# Editing a nanobody against a Micrococcales acyltransferase

The target is an acyltransferase from Micrococcales, and the sequence used may represent a single domain. The site spans short strands and adjoining loops, where a leucine and a proline offer nonpolar surface among an arginine and several acidic residues. All structures are models, and every statement about binding is a prediction drawn from a modeled interface, not a measurement.

Target sequence: MKIDIAWSTLVRPGCLIRSRRLTVGRGSTINYACVFDNRAGVRIGDRVGIGIGVKFLNTDHDISDPDCRAGSGKSAGVLVGDGVFIGSNAVILPGVTIGDGAVIGASALVSTDCEPHGLYVGVPARLVRTLPLETEPKTATSS

Starting nanobody sequence: DVQLQASGGGSVQAGGSLRLSCVASQNVKSFLGPGWYRQVPGSQRERVALIFYGDPSYAGSVEGRFTISRDNAKNSIYLQMNNLKPEDSAVYYCRAIGSRFYWGQGTQVTVSS

In silico complex, binder last:
Amino acid sequence: MKIDIAWSTLVRPGCLIRSRRLTVGRGSTINYACVFDNRAGVRIGDRVGIGIGVKFLNTDHDISDPDCRAGSGKSAGVLVGDGVFIGSNAVILPGVTIGDGAVIGASALVSTDCEPHGLYVGVPARLVRTLPLETEPKTATSS
Amino acid sequence: DVQLQASGGGSVQAGGSLRLSCVASQNVKSFLGPGWYRQVPGSQRERVALIFYGDPSYAGSVEGRFTISRDNAKNSIYLQMNNLKPEDSAVYYCRAIGSRFYWGQGTQVTVSS
């Protein structure tokens, strides 16, 4: 398996990619200093914007042993749909699926799946509202 | 909205096989990102297998033993579970990703040693 980044996708400097298991679709942007702890894979779709310093985590530890909280490793990949925007410094935990068109606020801790077109913010990230599925007119008037 | 109906659970001895099915109740395009989750009482629901943009993804604990597939003509997704272990005992739920997440009802899988 190898890194597969579409030719139209921009990857800014300073990213750490720990394995070959990274797929990025067309027309996406990965901003500066992102971290891909991607031993179980990270798939990012088309037209995705990834902010500065976003971390995609694939590994966690069993914490049940009080003498060694960093216990056995567990791995699960991260899946990101098309048209998603992930704000700077967000942290995406192992096994998360982010549906198409979702927006993740800056510095959010994403510990659960994000529904398509949902706006998620905070620590832990919560759904604030669902975004429109169609491009809205510039004005708010109904015409 | 979309209703999902899961079936195919049951009891089996360790090493055995089961095939789960999940059928949409109506003819809709709700099978964007279909998958299977499972839950043991007292624990959180965990991802087992997911088809995301045509690519299967599996939890490490089931990789090589379980196979997810779908049949778009029948509005169905399937989970073939081979070499079952007692730790696979759980209620299994199917999910589809459409305008929101849609969940089916659970089907119980019990694997005896």

In the starting binder's CDR2, Phe52 lies against target Arg43, Leu79, Val80 and Gly81, while Tyr53 rests on target Asp82 and hydrogen-bonds to target Asp100. In CDR3, Arg95 forms a salt bridge with target Asp113, and Phe101 covers the target loop from Asp113 to Pro116. The framework adds hydrogen bonds from Tyr37 to target Asp113 and from Arg47 to the target's Thr97 and Gly77 backbone. Each round edits the best design so far, called the incumbent.

## Round 1: Y53F and G98I

With Y53F in CDR2 and G98I in CDR3, the nanobody is predicted to bind worse. The variant has no reliable pose, so its contacts are unknown. Phenylalanine lacks the hydroxyl that lets binder Tyr53 bond to target Asp100, and isoleucine adds bulk where binder Gly98 grazes target Pro116. Either could account for the loss, and the starting design remains the incumbent.

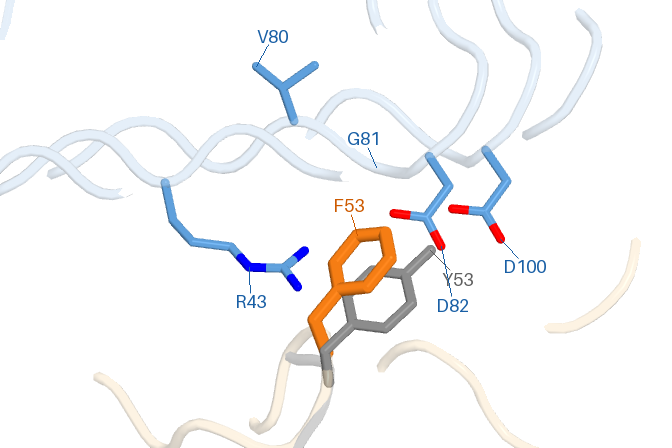
Y53F is overlaid on the earlier pose near target Arg43, Asp82 and Asp100, with the old side chain gray, the new one orange and target residues blue. Each close-up shows one of several predicted models, with close polar atoms joined by dashes; some don't hold up in repeat predictions, and the text doesn't count them.

## Round 2: L32S

The CDR1 edit L32S is computed to be strongly favorable and is carried forward. Binder Leu32 has no stable target contact, whereas Ser32 lightly brushes target Asp100. Elsewhere, binder Ser57 gains contact with target Leu79. A small polar residue may suit this acidic neighborhood or help the loops settle, but such modest contacts do not explain so large a gain.

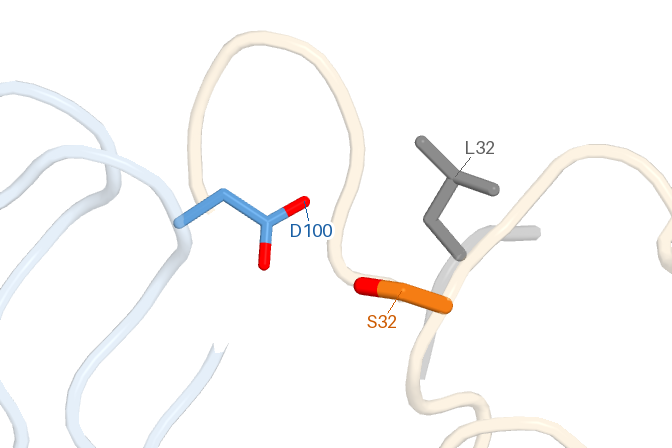
L32S is shown beside target Asp100.

## Round 3: S32E

At the same position, S32E is computed to be strongly unfavorable, and serine stays. The variant cannot be placed on the target with confidence. Because binder Ser32 sits just within reach of target Asp100, a longer, negatively charged side chain plausibly introduces repulsion.

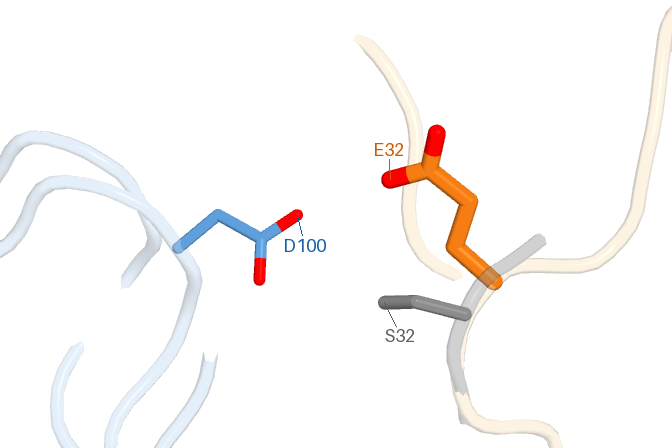
S32E is superimposed on the earlier pose next to target Asp100.

## Round 4: Y53W, R95G, I97V and R100K

A variant combining Y53W in CDR2 with R95G, I97V and R100K in CDR3 is predicted to bind far worse and is set aside. No dependable pose emerges. In the incumbent, Tyr53 fits against target Arg43, Gly81 and Asp82 and hydrogen-bonds to the target's Asp100 and Asp82 backbone, an arrangement that bulkier tryptophan may not reproduce. Glycine cannot replace the salt bridge from binder Arg95 to target Asp113.

The other edits are chemically milder, affecting binder Ile97, which rests on target Pro116, and binder Arg100, which skims target Glu115 and Pro116. The loss cannot be assigned to any one edit.

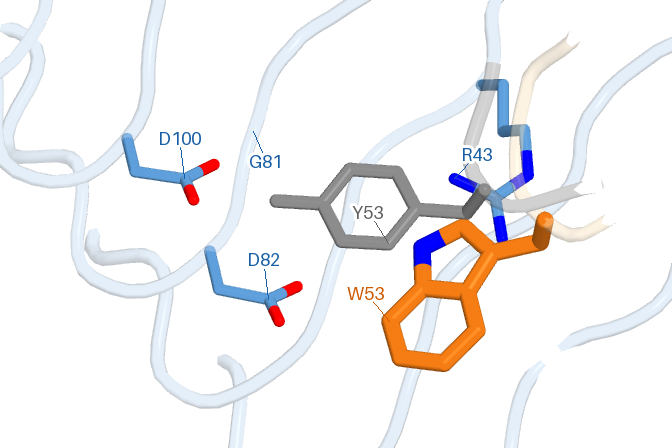
Y53W is laid onto the earlier pose among target Arg43, Gly81, Asp82 and Asp100.

## Round 5: F52V, D55E, I97V and S99V

Together, F52V and D55E in CDR2 and I97V and S99V in CDR3 are computed to be highly unfavorable. The binding geometry becomes uncertain. Valine offers much less surface than binder Phe52 spreads over target Arg43 and Leu79 through Gly81. Glutamate keeps the charge of binder Asp55, but its length may disturb the salt bridge with target Arg43. The CDR3 edits alter side chains next to target Pro116. Lost aromatic packing is a plausible but unisolated cause, and none of the edits is kept.

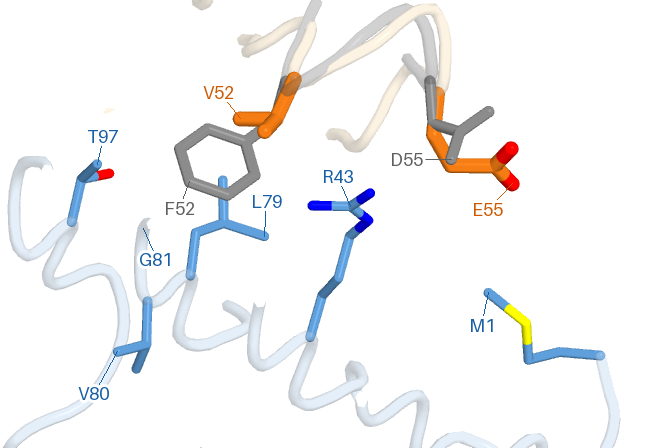
F52V and D55E are overlaid on the earlier pose near target Arg43, Leu79, Val80, Gly81 and Thr97.

## Round 6: Y53D, S57Y, R100K and F101Y

The design bearing Y53D and S57Y in CDR2 and R100K and F101Y in CDR3 is predicted to bind much worse, so the incumbent stands. Several contacts nevertheless appear. Binder Asp53 forms a salt bridge with target Arg43, binder Tyr57 hydrogen-bonds to that arginine while contacting target Leu79, and binder Tyr101 adds bonds to the backbone of target Thr97 and Cys114. Binder Lys100 remains as peripheral as the arginine it replaces.

Against these gains, binder position 53 loses its contacts with target Gly81, Asp82 and Asp100 and brings a negative charge toward an acidic patch. That cost may outweigh the new bonds, although the edits are not tested separately.

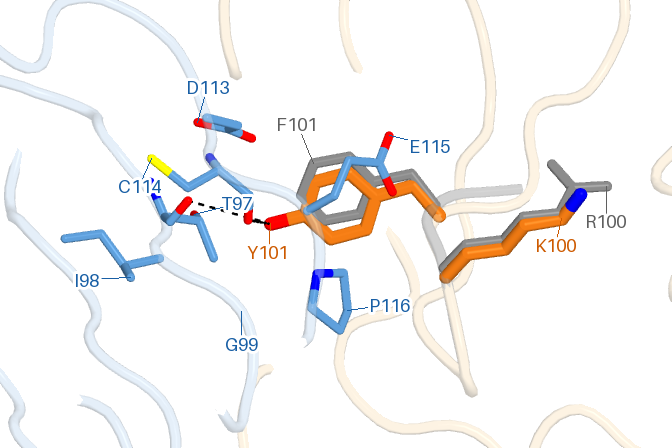
F101Y and R100K are shown with target Thr97 and the target loop from Asp113 to Pro116.

## Round 7: L50F

On its own, L50F in CDR2 is computed to be strongly unfavorable and is dropped. Binder Leu50 sits against target Leu79, while the phenylalanine variant finds no convincing pose. Both side chains are nonpolar, which suggests a problem of shape: the rigid ring may not fit the space that leucine occupies.

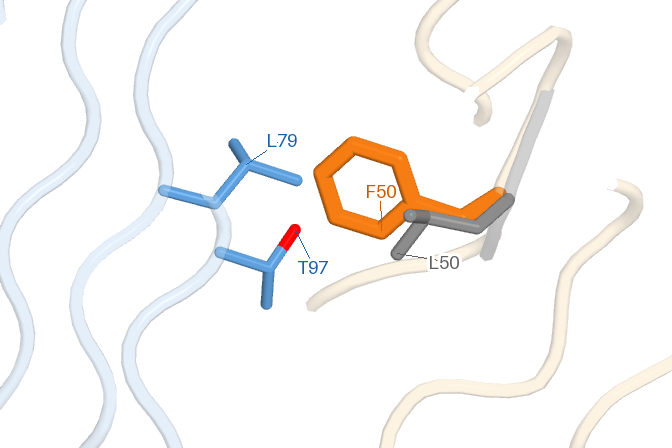
L50F is placed on the earlier pose beside target Leu79 and Thr97.

## Round 8: S57F and F101E

Pairing S57F in CDR2 with F101E in CDR3 gives a nanobody that is predicted to bind far worse. Its placement is unresolved, and neither edit is retained. Glutamate replaces the ring that covers target Asp113 through Pro116 and is likely to be repelled by that loop's carboxylates. Phenylalanine may also crowd target Leu79, which the much smaller binder Ser57 already reaches.

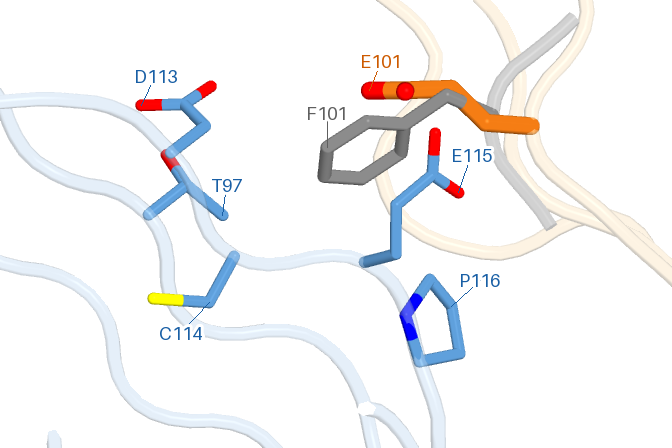
F101E is superimposed on the earlier pose with target Thr97, Asp113, Cys114, Glu115 and Pro116.

## Round 9: F52W and Y53H

With the adjacent CDR2 edits F52W and Y53H, the design is predicted to bind better and becomes the incumbent. Binder Trp52 keeps the contacts of phenylalanine and extends to target Thr97. Binder His53 retains the hydrogen bond to target Asp100 but gives up tyrosine's other contacts.

The surrounding interface also shifts. Binder Arg47 gains a hydrogen bond to the backbone of target Gly95, and the backbone of binder Pro56 gains one to target Arg43. Binder Leu50 and Ser57 lose their packing against target Leu79, and binder Asp55 loses its salt bridge. A broader ring beside a smaller polar one may fit this surface better, but the gain belongs to the pair.

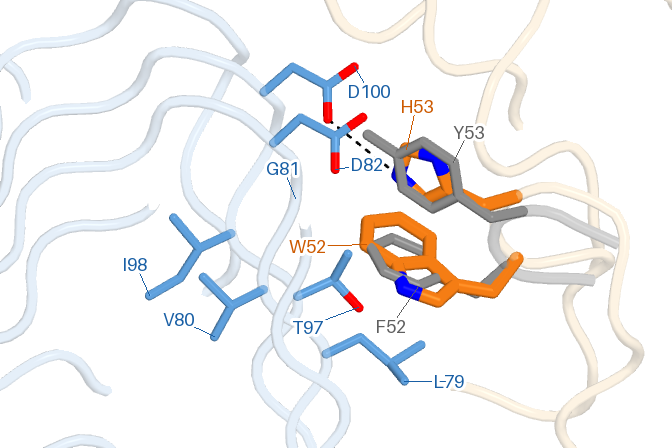
F52W and Y53H are shown with target Leu79, Val80, Gly81, Asp82, Thr97 and Asp100.

## Round 10: S99D

The CDR3 edit S99D is computed to be roughly neutral, leaving the incumbent unchanged. Serine and aspartate both make only glancing contact with target Pro116 and Leu133, consistent with a position at the rim of the interface.

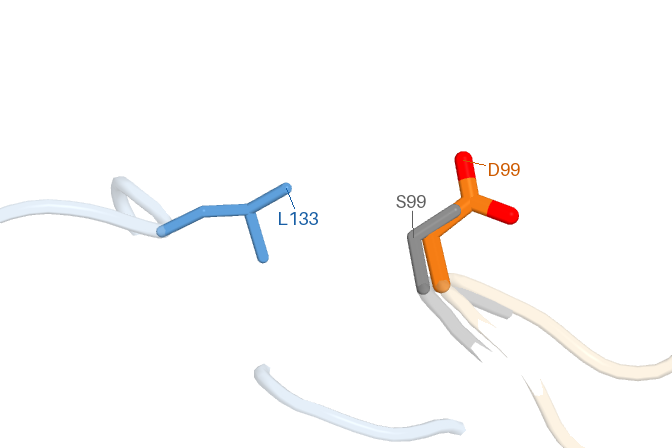
S99D is shown near target Leu133.

## Round 11: P34I, S57V, G98Y and S99D

The combination of P34I in CDR1, S57V in CDR2, and G98Y and S99D in CDR3 is computed to be favorable, and all four edits are carried forward. Binder Val57 settles against target Arg43 and Leu79, which serine only grazes in the previous incumbent. Binder position 34 still has no stable target contact, and positions 98 and 99 remain marginal near target Pro116.

Binder Asp55 regains its salt bridge with target Arg43, while binder Trp52 loses contact with that arginine. Also lost are the bond from binder Tyr37 to target Asp113 and the packing of binder Arg47 against target Gly95. Valine's compact nonpolar surface is a reasonable explanation for the gain, but changes in loop shape could contribute too.

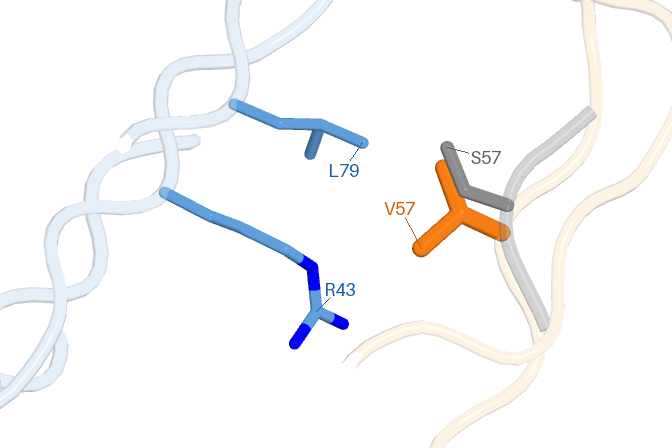
S57V is shown beside target Arg43 and Leu79.

## Round 12: W52R and R95W

After W52R in CDR2 and R95W in CDR3, the nanobody is predicted to bind far worse, and both edits are discarded. No trustworthy pose is available. One edit puts a flexible, charged chain where binder Trp52 covers target Leu79, Val80, Gly81 and Thr97. The other removes the positive charge that pairs with target Asp113. Either mismatch could be responsible.

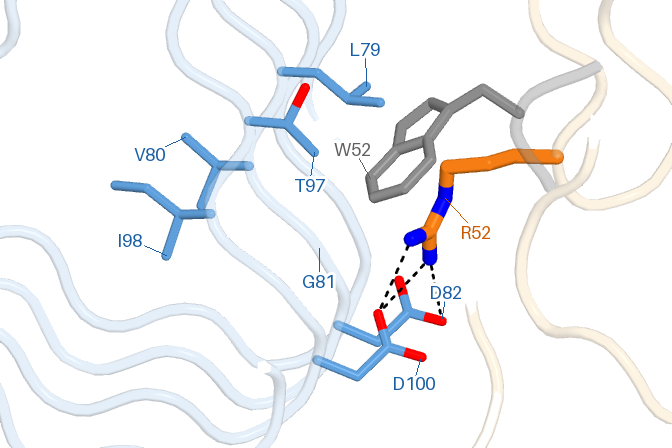
W52R is overlaid on the earlier pose near target Leu79, Val80, Gly81 and Thr97.

## Round 13: I97L

The CDR3 variant I97L is predicted to bind about as well as the incumbent and is not adopted. Binder Ile97 only brushes target Thr97 and Pro116, whereas leucine makes fuller contact with the proline. Meanwhile, binder Phe101 gains packing against target Thr97 and loses it against target Cys114 and Pro116. These changes may cancel.

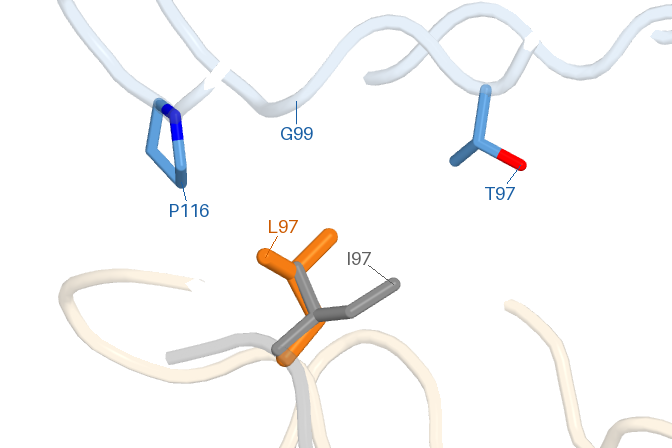
I97L is shown with target Thr97, Gly99 and Pro116.

## Round 14: F101R

In CDR3, F101R is computed to be strongly unfavorable, so phenylalanine stays. Binder Arg101 forms a salt bridge with target Glu115 and a hydrogen bond to the backbone of target Asp113, but it does not cover target Cys114 and Pro116 as the ring does. Added contacts from binder Tyr37 and Arg95 to target Asp113, and from binder Ile97 to target Pro116, do not compensate. This single edit suggests that aromatic coverage matters more here than complementary charge.

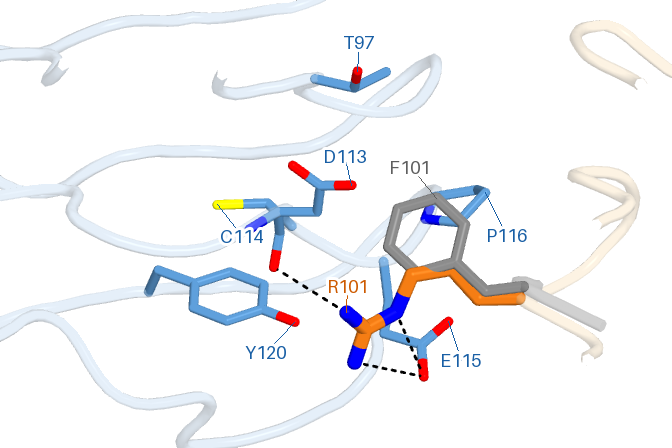
F101R is shown with target Thr97, Asp113, Cys114, Glu115, Pro116 and Tyr120.

## Round 15: I97V

Tested alone, the CDR3 edit I97V is computed to be essentially neutral, and the incumbent is retained. Valine keeps a faint contact with target Pro116 and loses an equally faint one with target Thr97. This tolerance suggests that other edits drive the losses in rounds 4 and 5, although the surrounding sequence differs.

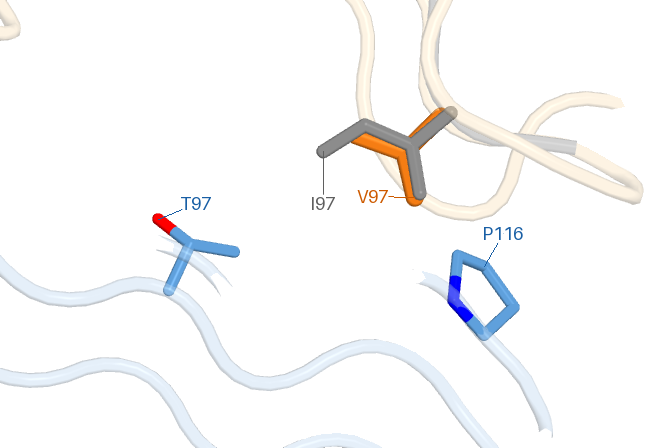
I97V is shown near target Thr97 and Pro116.

## The design with L32S, P34I, F52W, Y53H, S57V, G98Y and S99D

The best design overall is the one from round 11. It is predicted to bind far better than the starting nanobody, and its interface is modeled with confidence.

Final nanobody sequence: DVQLQASGGGSVQAGGSLRLSCVASQNVKSFSGIGWYRQVPGSQRERVALIWHGDPVYAGSVEGRFTISRDNAKNSIYLQMNNLKPEDSAVYYCRAIYDRFYWGQGTQVTVSS

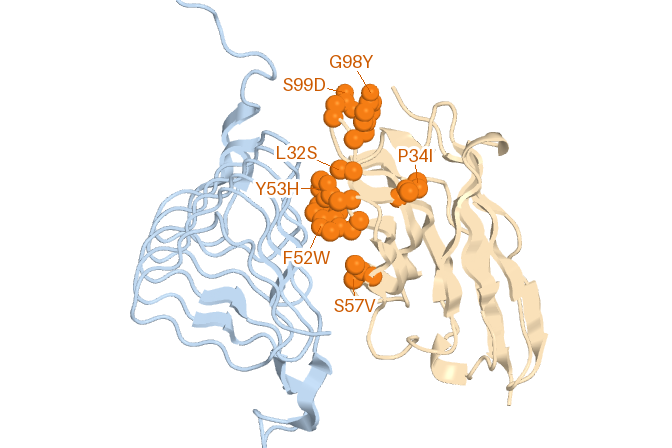
The whole final complex is shown with the target pale blue, the binder pale orange and the side chains that differ from the start as orange spheres.

## What this target wants from a binder

The predictions favor two aromatic anchors: binder Trp52 over target Leu79 through Gly81 and Thr97, and binder Phe101 over target Asp113 through Pro116. Around them, the favored design pairs binder Arg95 with target Asp113, binder Asp55 with target Arg43, and framework Glu46 with target Lys74. Framework Arg47 hydrogen-bonds to target Thr97 and the backbone of target Gly77 and Gly95. The individual value of these polar contacts is not isolated.

On the binder, the predictions also favor a small polar serine at 32, a compact ring that can bond to target Asp100 at 53, leucine at 50 and a modest nonpolar side chain at 57. The evidence for positions 52, 53 and 57 comes only from combined edits. Binder position 97 tolerates leucine or valine, and 99 tolerates aspartate.

Single edits argue against glutamate at binder position 32, phenylalanine at 50 and arginine at 101. Combined edits add caution about losing the ring at 52 or the arginine at 95, placing acids at 53 or 101, and putting aromatic bulk at 57. In these models, extra hydrogen bonds and salt bridges do not reliably make up for lost packing.